Changing a 90-residue minibinder against TsaE

The target is the tRNA threonylcarbamoyladenosine biosynthesis protein TsaE from an unclassified Elusimicrobiota organism, possibly just one domain of it.

Target sequence: MKTFISKSAENTIKIGLAIAKNIKNRDIICLIGPLGAGKTVLAQSICKGLKVKDFVNSPSYKIVNQYNGKYPVYHIDLYRLNSVKEIDELGLDDYIYDEGITIIEWADKLEKKNLPKKRIEIKIEIKSENERYIKWQRY

Starting binder: GETFEDFFKKYGPEAFDQLQTASVYLQLKEEDEPLDELTKKVLEVLKEINEAYFGKNDKEKALKIFKEKLGDSELMEEVIKILKENELIN

Computed backbone of the complex, before any changes:
Amino acid sequence: MKTFISKSAENTIKIGLAIAKNIKNRDIICLIGPLGAGKTVLAQSICKGLKVKDFVNSPSYKIVNQYNGKYPVYHIDLYRLNSVKEIDELGLDDYIYDEGITIIEWADKLEKKNLPKKRIEIKIEIKSENERYIKWQRY
Amino acid sequence: GETFEDFFKKYGPEAFDQLQTASVYLQLKEEDEPLDELTKKVLEVLKEINEAYFGKNDKEKALKIFKEKLGDSELMEEVIKILKENELIN
Repeated sequence: MKTFISKSAENTIKIGLAIAKNIKNRDIICLIGPLGAGKTVLAQSICKGLKVKDFVNSPSYKIVNQYNGKYPVYHIDLYRLNSVKEIDELGLDDYIYDEGITIIEWADKLEKKNLPKKRIEIKIEIKSENERYIKWQRY
Repeated sequence: GETFEDFFKKYGPEAFDQLQTASVYLQLKEEDEPLDELTKKVLEVLKEINEAYFGKNDKEKALKIFKEKLGDSELMEEVIKILKENELIN
């Protein structure tokens, strides 16, 4: 497990750009952290590093956005889903086992059986108003 | 030499952000493949700088390590090469 310290949104963006250079086709990136931790900022910077030119925003109410960069990118936000049934109806397998990169915000809402075995987990911890610990682990 | 002062002049306060960016890239790259000796030495110095600057909020110590261990060395040239080759710096 690797831990990186961010002191600003700009730090988080640069960390995300460096992360993107180590992401491979079919990687699944699970973003975990409380509201306001910077998950969307990190997702935006990862997408930028993957050459996505679209405006990257939290999917929130749409649940899933799709972009095209170096690979297809599926950006999923589970924040608004409250049940296993809603998650099952989303059809995550279509994104997880296909060509491209999958980025899942609020991935800790997934039951363990639905959590991809091969994944990158990025946990963002709020340490103070401007300080975040960004914890990386590849499974 | 020139590369340290030019780098710090160009990026100012963001110089340490760029050093951290190189460190993040190398730490994650190391998970996939071994780093060569020069790059390992670079990463060791970057971790020291980052611990001082980001970990302990000790800008003076971070700057001292930066000047003494990167400032006029082939290590600083390697940091810049890594950042440019991977499009992590403008």

Every structure and binding effect here is computed, not measured.

The first step, E14Y in binder helix 2, scores below the starting design, which remains the reference. The glutamate forms a salt bridge with target K14. Tyrosine has no charge to offer that lysine and finds no lasting partner, and the binder settles in a different pose.

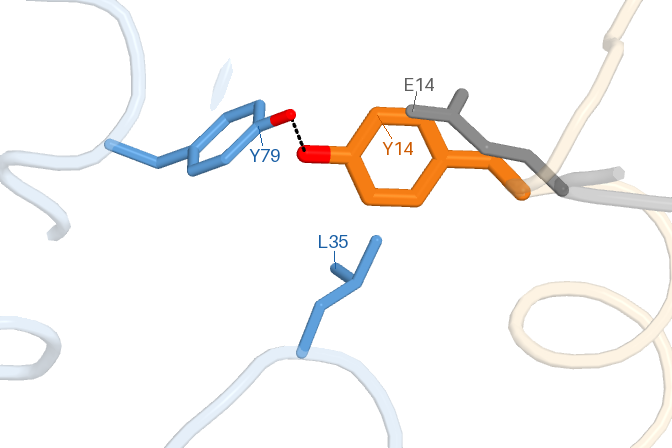
E14Y near target L35 and Y79, with the old side chain in gray, the new one in orange and target residues in blue. Dashes in these pictures mark polar contacts in a single prediction; the text follows the consensus of the predictions, so the two can differ.

With L75E, in helix 5, computed binding goes down sharply. The leucine has no stable contact with the target, yet the variant cannot be placed with confidence. Perhaps a charge here disturbs the binder's own hydrophobic packing, something the interface contacts cannot show.

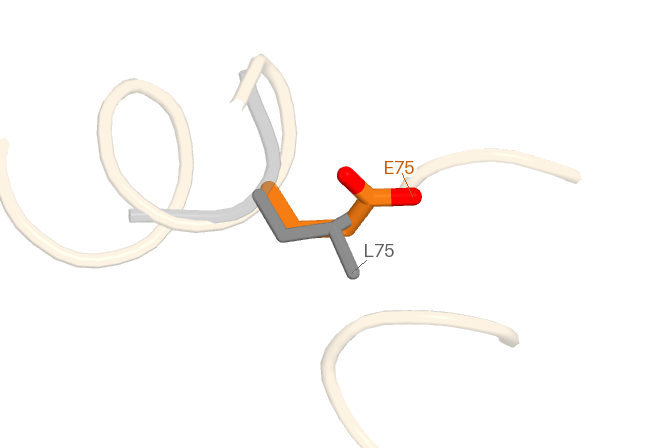
L75E, with no target residue near enough to draw.

E31R reverses a charge in helix 2 and scores below the reference. The glutamate lies against target K2 and hydrogen-bonds to target W136, whereas the arginine ends up on target L17 in an altered pose. A positive side chain probably sits poorly beside K2 and cannot accept the tryptophan's hydrogen bond.

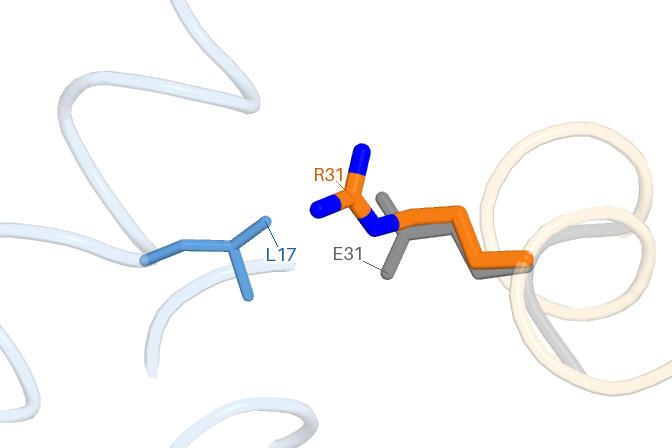
E31R with target L17.

Computed binding falls steeply with L28Q, also in helix 2. The leucine nestles among target F4, I19, N22 and W136, a largely hydrophobic group. With glutamine no reliable pose emerges, plausibly because burying an amide there costs water contacts that the site cannot replace.

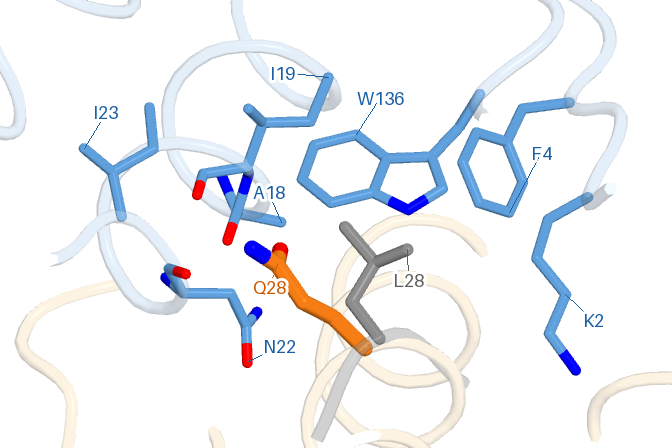
L28Q among target residues including F4, I19, N22 and W136.

N86Q, in helix 5, scores above the reference and takes its place. Both residues make a backbone hydrogen bond with target K21, and elsewhere binder D17 loses its hydrogen bond to target N11. The extra methylene may fit better alongside the lysine, but the contacts give no clear reason for the gain.

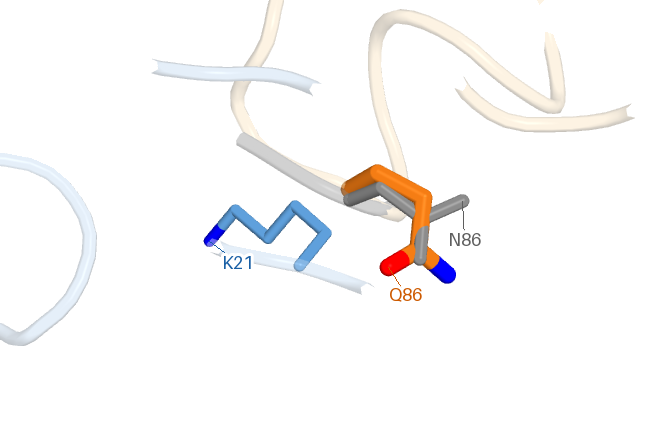
N86Q beside target K21.

At the same position, Q86Y sends computed binding far down. The backbone hydrogen bond with target K21 survives, but nearby binder L88 comes away from target L17 and A18. Since asparagine and glutamine both allow L88 to pack, I suspect the bulky ring displaces this end of the binder.

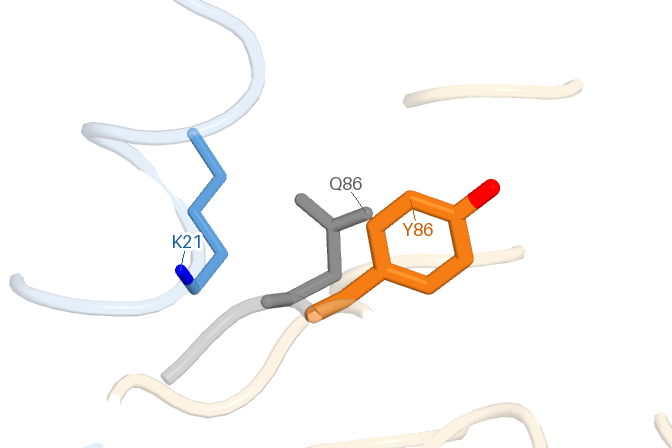
Q86Y beside target K21.

V24W, in the middle of helix 2, scores far below the reference. Valine fits against target F4, I15 and A18, while the tryptophan variant has no dependable placement. Both side chains are hydrophobic, so the likely problem is size: an indole needs much more room than this close approach seems to offer.

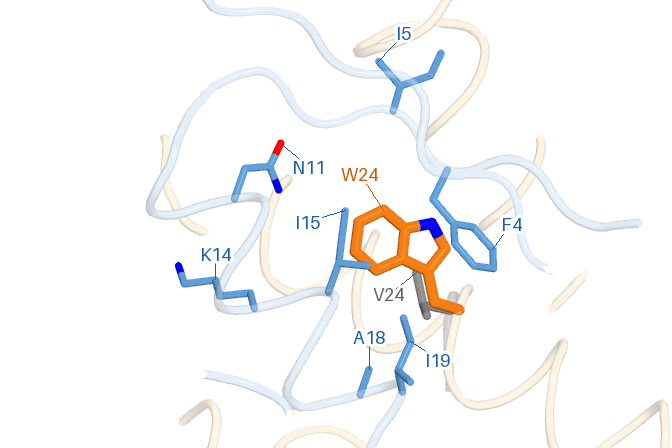
V24W among target residues including F4, I15 and A18.

One turn back along the helix, Q20D brings a large drop in computed binding. Glutamine hydrogen-bonds to the backbone of target I5, and with aspartate the pose becomes uncertain. The shorter side chain may fail to reach, and its carboxylate cannot donate a hydrogen bond as an amide can.

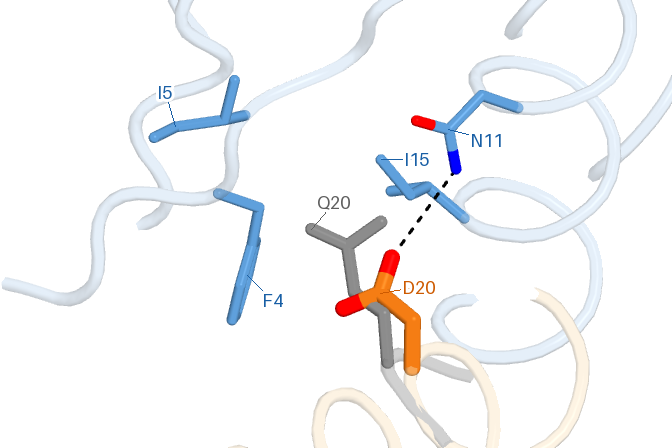
Q20D with target F4, I5, N11 and I15.

L28H scores far below the reference. In place of leucine's packing against target F4, I19, N22 and W136, there is again no convincing complex. A flat, polar imidazole appears to suit this hydrophobic patch no better than glutamine does.

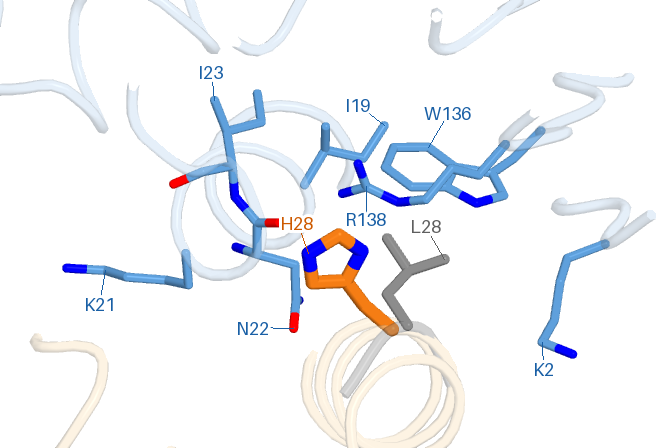
L28H among target residues including I19, N22 and W136.

Computed binding goes up with T21A in helix 2, and this becomes the reference, keeping Q86. Threonine and alanine both just graze target K14 and A18. Around them, binder Q20 gains a hydrogen bond to target N11 and packing on target I15, while binder V24 loses target I15 and binder L88 loses target K21. The smaller, helix-favoring alanine may let the helix settle slightly differently.

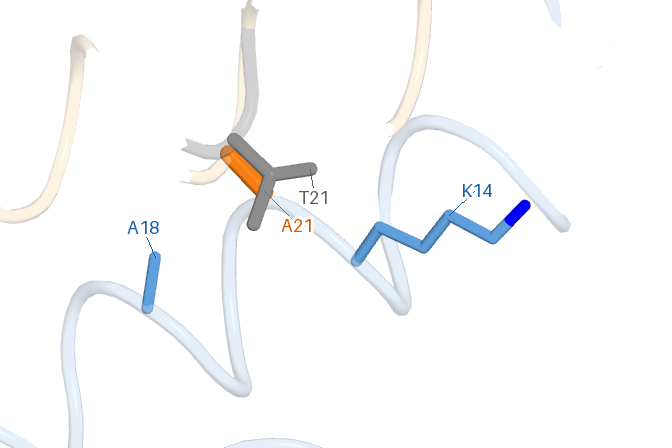
T21A facing target K14 and A18.

L88F, in the binder's C-terminal loop, scores above the reference and is carried forward too. Leucine touches target L17 and A18; phenylalanine keeps A18 and trades L17 for K21, whose long aliphatic stem is a plausible bed for a ring. Elsewhere, binder Q18 leaves target K14 and binder Y25 loses a backbone hydrogen bond with target N22. Binder E14 also ceases to lie close to the like charge of target E10, which may help.

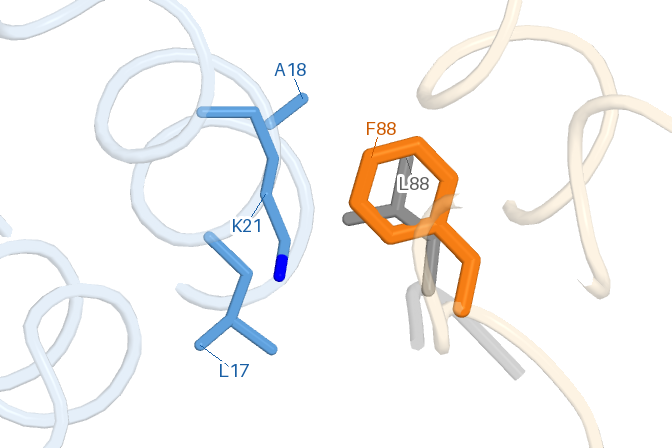
L88F with target L17, A18 and K21.

With L28E, computed binding goes down a long way. The leucine's seat among target F4, I19, N22 and W136 gives way to a model with no trustworthy pose. Glutamate, glutamine and histidine differ in charge and shape but share this outcome, which points to a need for a nonpolar side chain.

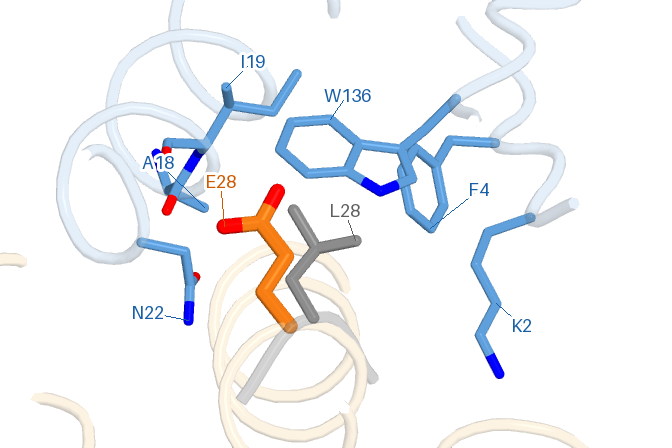
L28E among target residues including F4, I19, N22 and W136.

F54W, in helix 3, scores below the reference. Phenylalanine rests on target I5 and K7. Tryptophan keeps K7, adds a backbone hydrogen bond with it and reaches target N11, but lets go of I5; binder Y25 also regains its bond with target N22. The additions apparently do not make up for the lost hydrophobic contact.

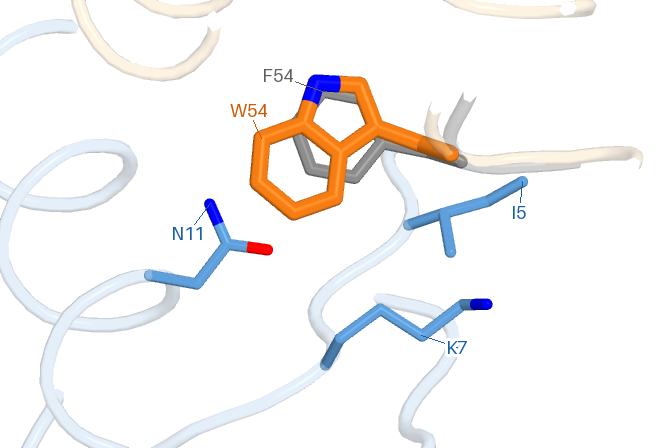
F54W with target I5, K7 and N11.

Computed binding drops heavily with F88S. The ring covers target A18 and K21, whereas serine holds on to nothing and the binder shifts to another pose. Taken with the leucine result, this suggests that position 88 needs a sizeable hydrophobic surface to anchor the tail.

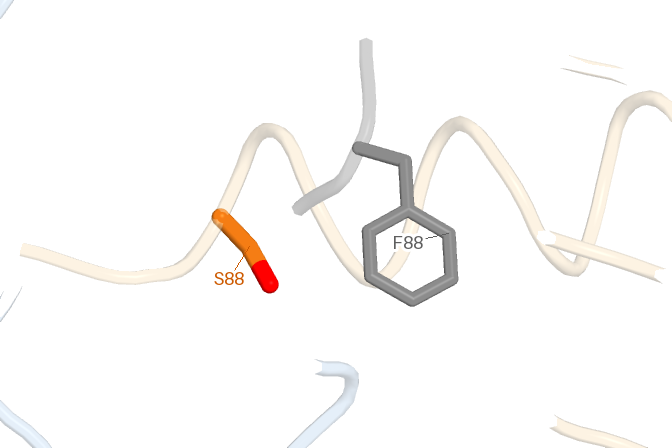
F88S, with no target residue within drawing range.

E30R, in helix 2, scores about level with the reference, which is retained. The glutamate only brushes target K2, and the arginine has no persistent contact, although neighboring binder E31 gains a salt bridge with K2. Position 30 seems peripheral enough to accept either charge.

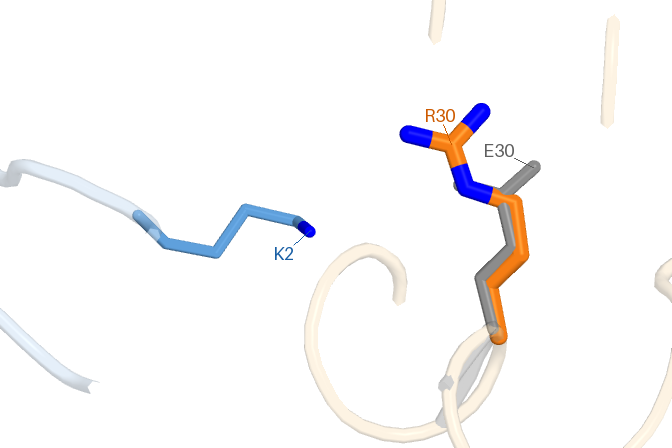
E30R near target K2.

Y53F removes a hydroxyl in helix 3 and scores far below the reference. Neither residue makes a sustained contact with the target, so the interface leaves this unexplained. The hydroxyl may have a role within the binder itself.

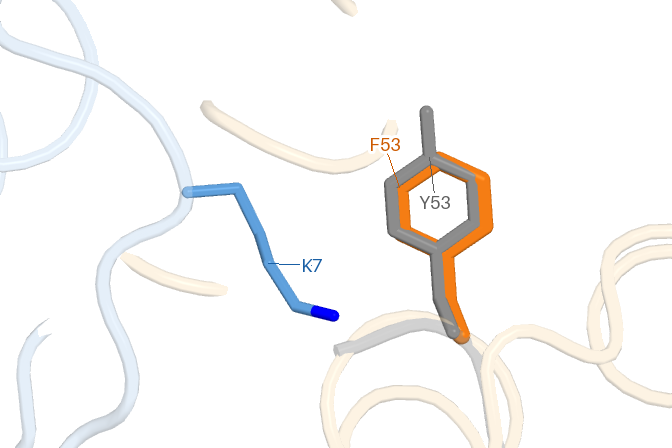
Y53F near target K7.

For Q27M, in helix 2, computed binding goes down markedly. Glutamine lies against target K2, while methionine turns up against target E10 and I13 with the binder docked differently. Losing the polar amide may weaken the original arrangement, or the greasier side chain may favor another surface.

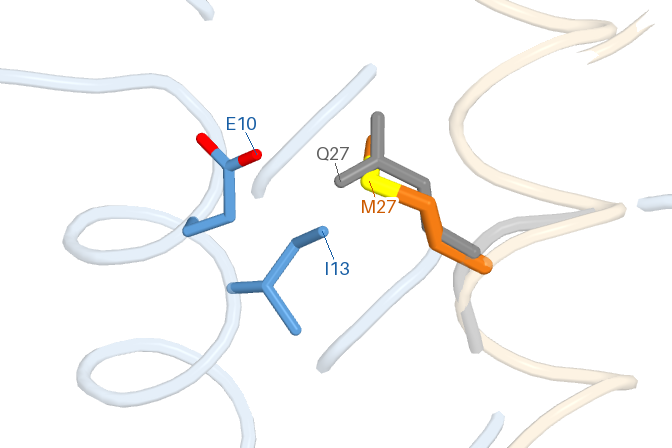
Q27M with target E10 and I13.

E87D, in the C-terminal loop, scores far below the reference. Glutamate forms salt bridges with target K21 and K51, but aspartate scarcely reaches either. The charge is the same, so the missing methylene is the likely cause.

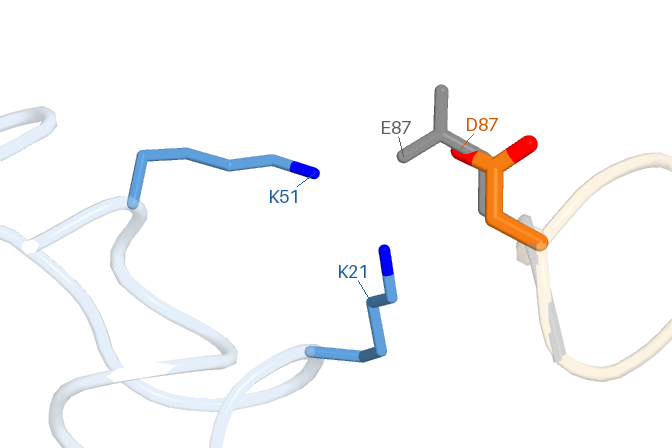
E87D with target K21 and K51.

D17L, in helix 2, raises computed binding and becomes the reference. In the outgoing reference, aspartate again hydrogen-bonds to target N11 and touches target K14. Leucine spreads across target E10, N11 and K14, probably using their nonpolar carbons while removing a negative charge near E10. Binder Y25 and K29 gain backbone hydrogen bonds with target N22, though binder F54 loses its packing on target K7 and binder E14 moves close to E10 again.

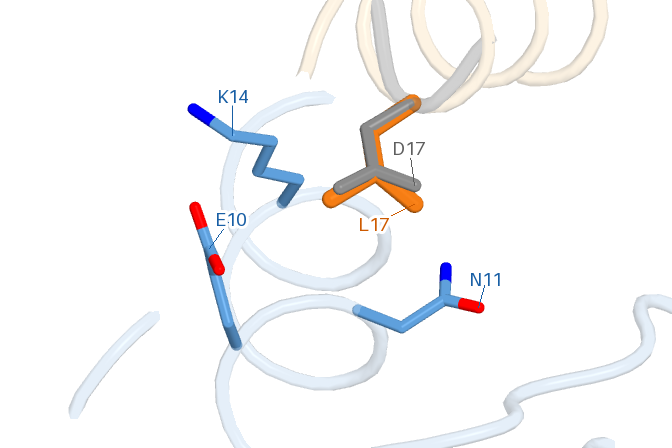
D17L with target E10, N11 and K14.

That design is the best of the run. It carries D17L, T21A, N86Q and L88F, scores far above the start, and has a confidently predicted interface.

Final binder: GETFEDFFKKYGPEAFLQLQAASVYLQLKEEDEPLDELTKKVLEVLKEINEAYFGKNDKEKALKIFKEKLGDSELMEEVIKILKEQEFIN

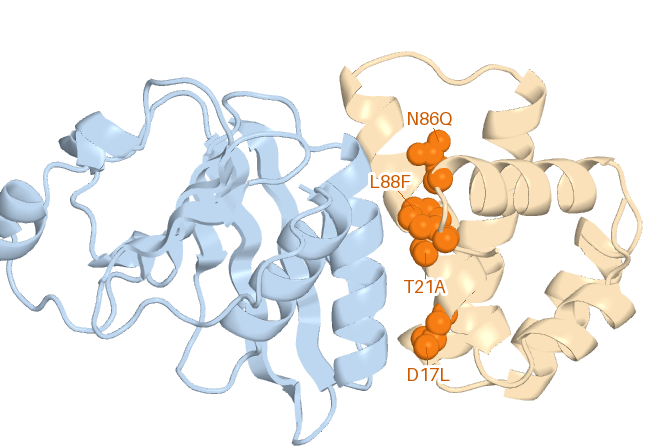
The whole final complex, with the target pale blue, the binder pale orange and the changed side chains as orange spheres.

The predictions favor a binder that lays helix 2 across the target's hydrophobic patch at F4, I15, A18, I19 and W136. On the binder, that means leucine at 28, a compact valine at 24, alanine at 21 and leucine at 17. Polar partners flank these: glutamine at 20 for the target's I5 backbone and N11, glutamine at 27 beside target K2, and glutamate at 31 for target K2 and W136. Binder Y25, K29, D32 and N57 also make contacts but are untested.

Beyond that helix, the models prefer phenylalanine at 54 against target I5, and a C-terminal grip around target K21: glutamine at 86, a glutamate at 87 long enough to reach target K51 as well, and phenylalanine at 88 over target A18.

They disfavor polar residues at 28, large rings at 24 and 86, shortened side chains at 20, 87 and 88, methionine at 27, arginine at 31, tryptophan at 54 and tyrosine at 14. Position 30 tolerates a charge reversal, but lacking target contacts does not make a position free to change: binder Y53 and L75 are both best kept.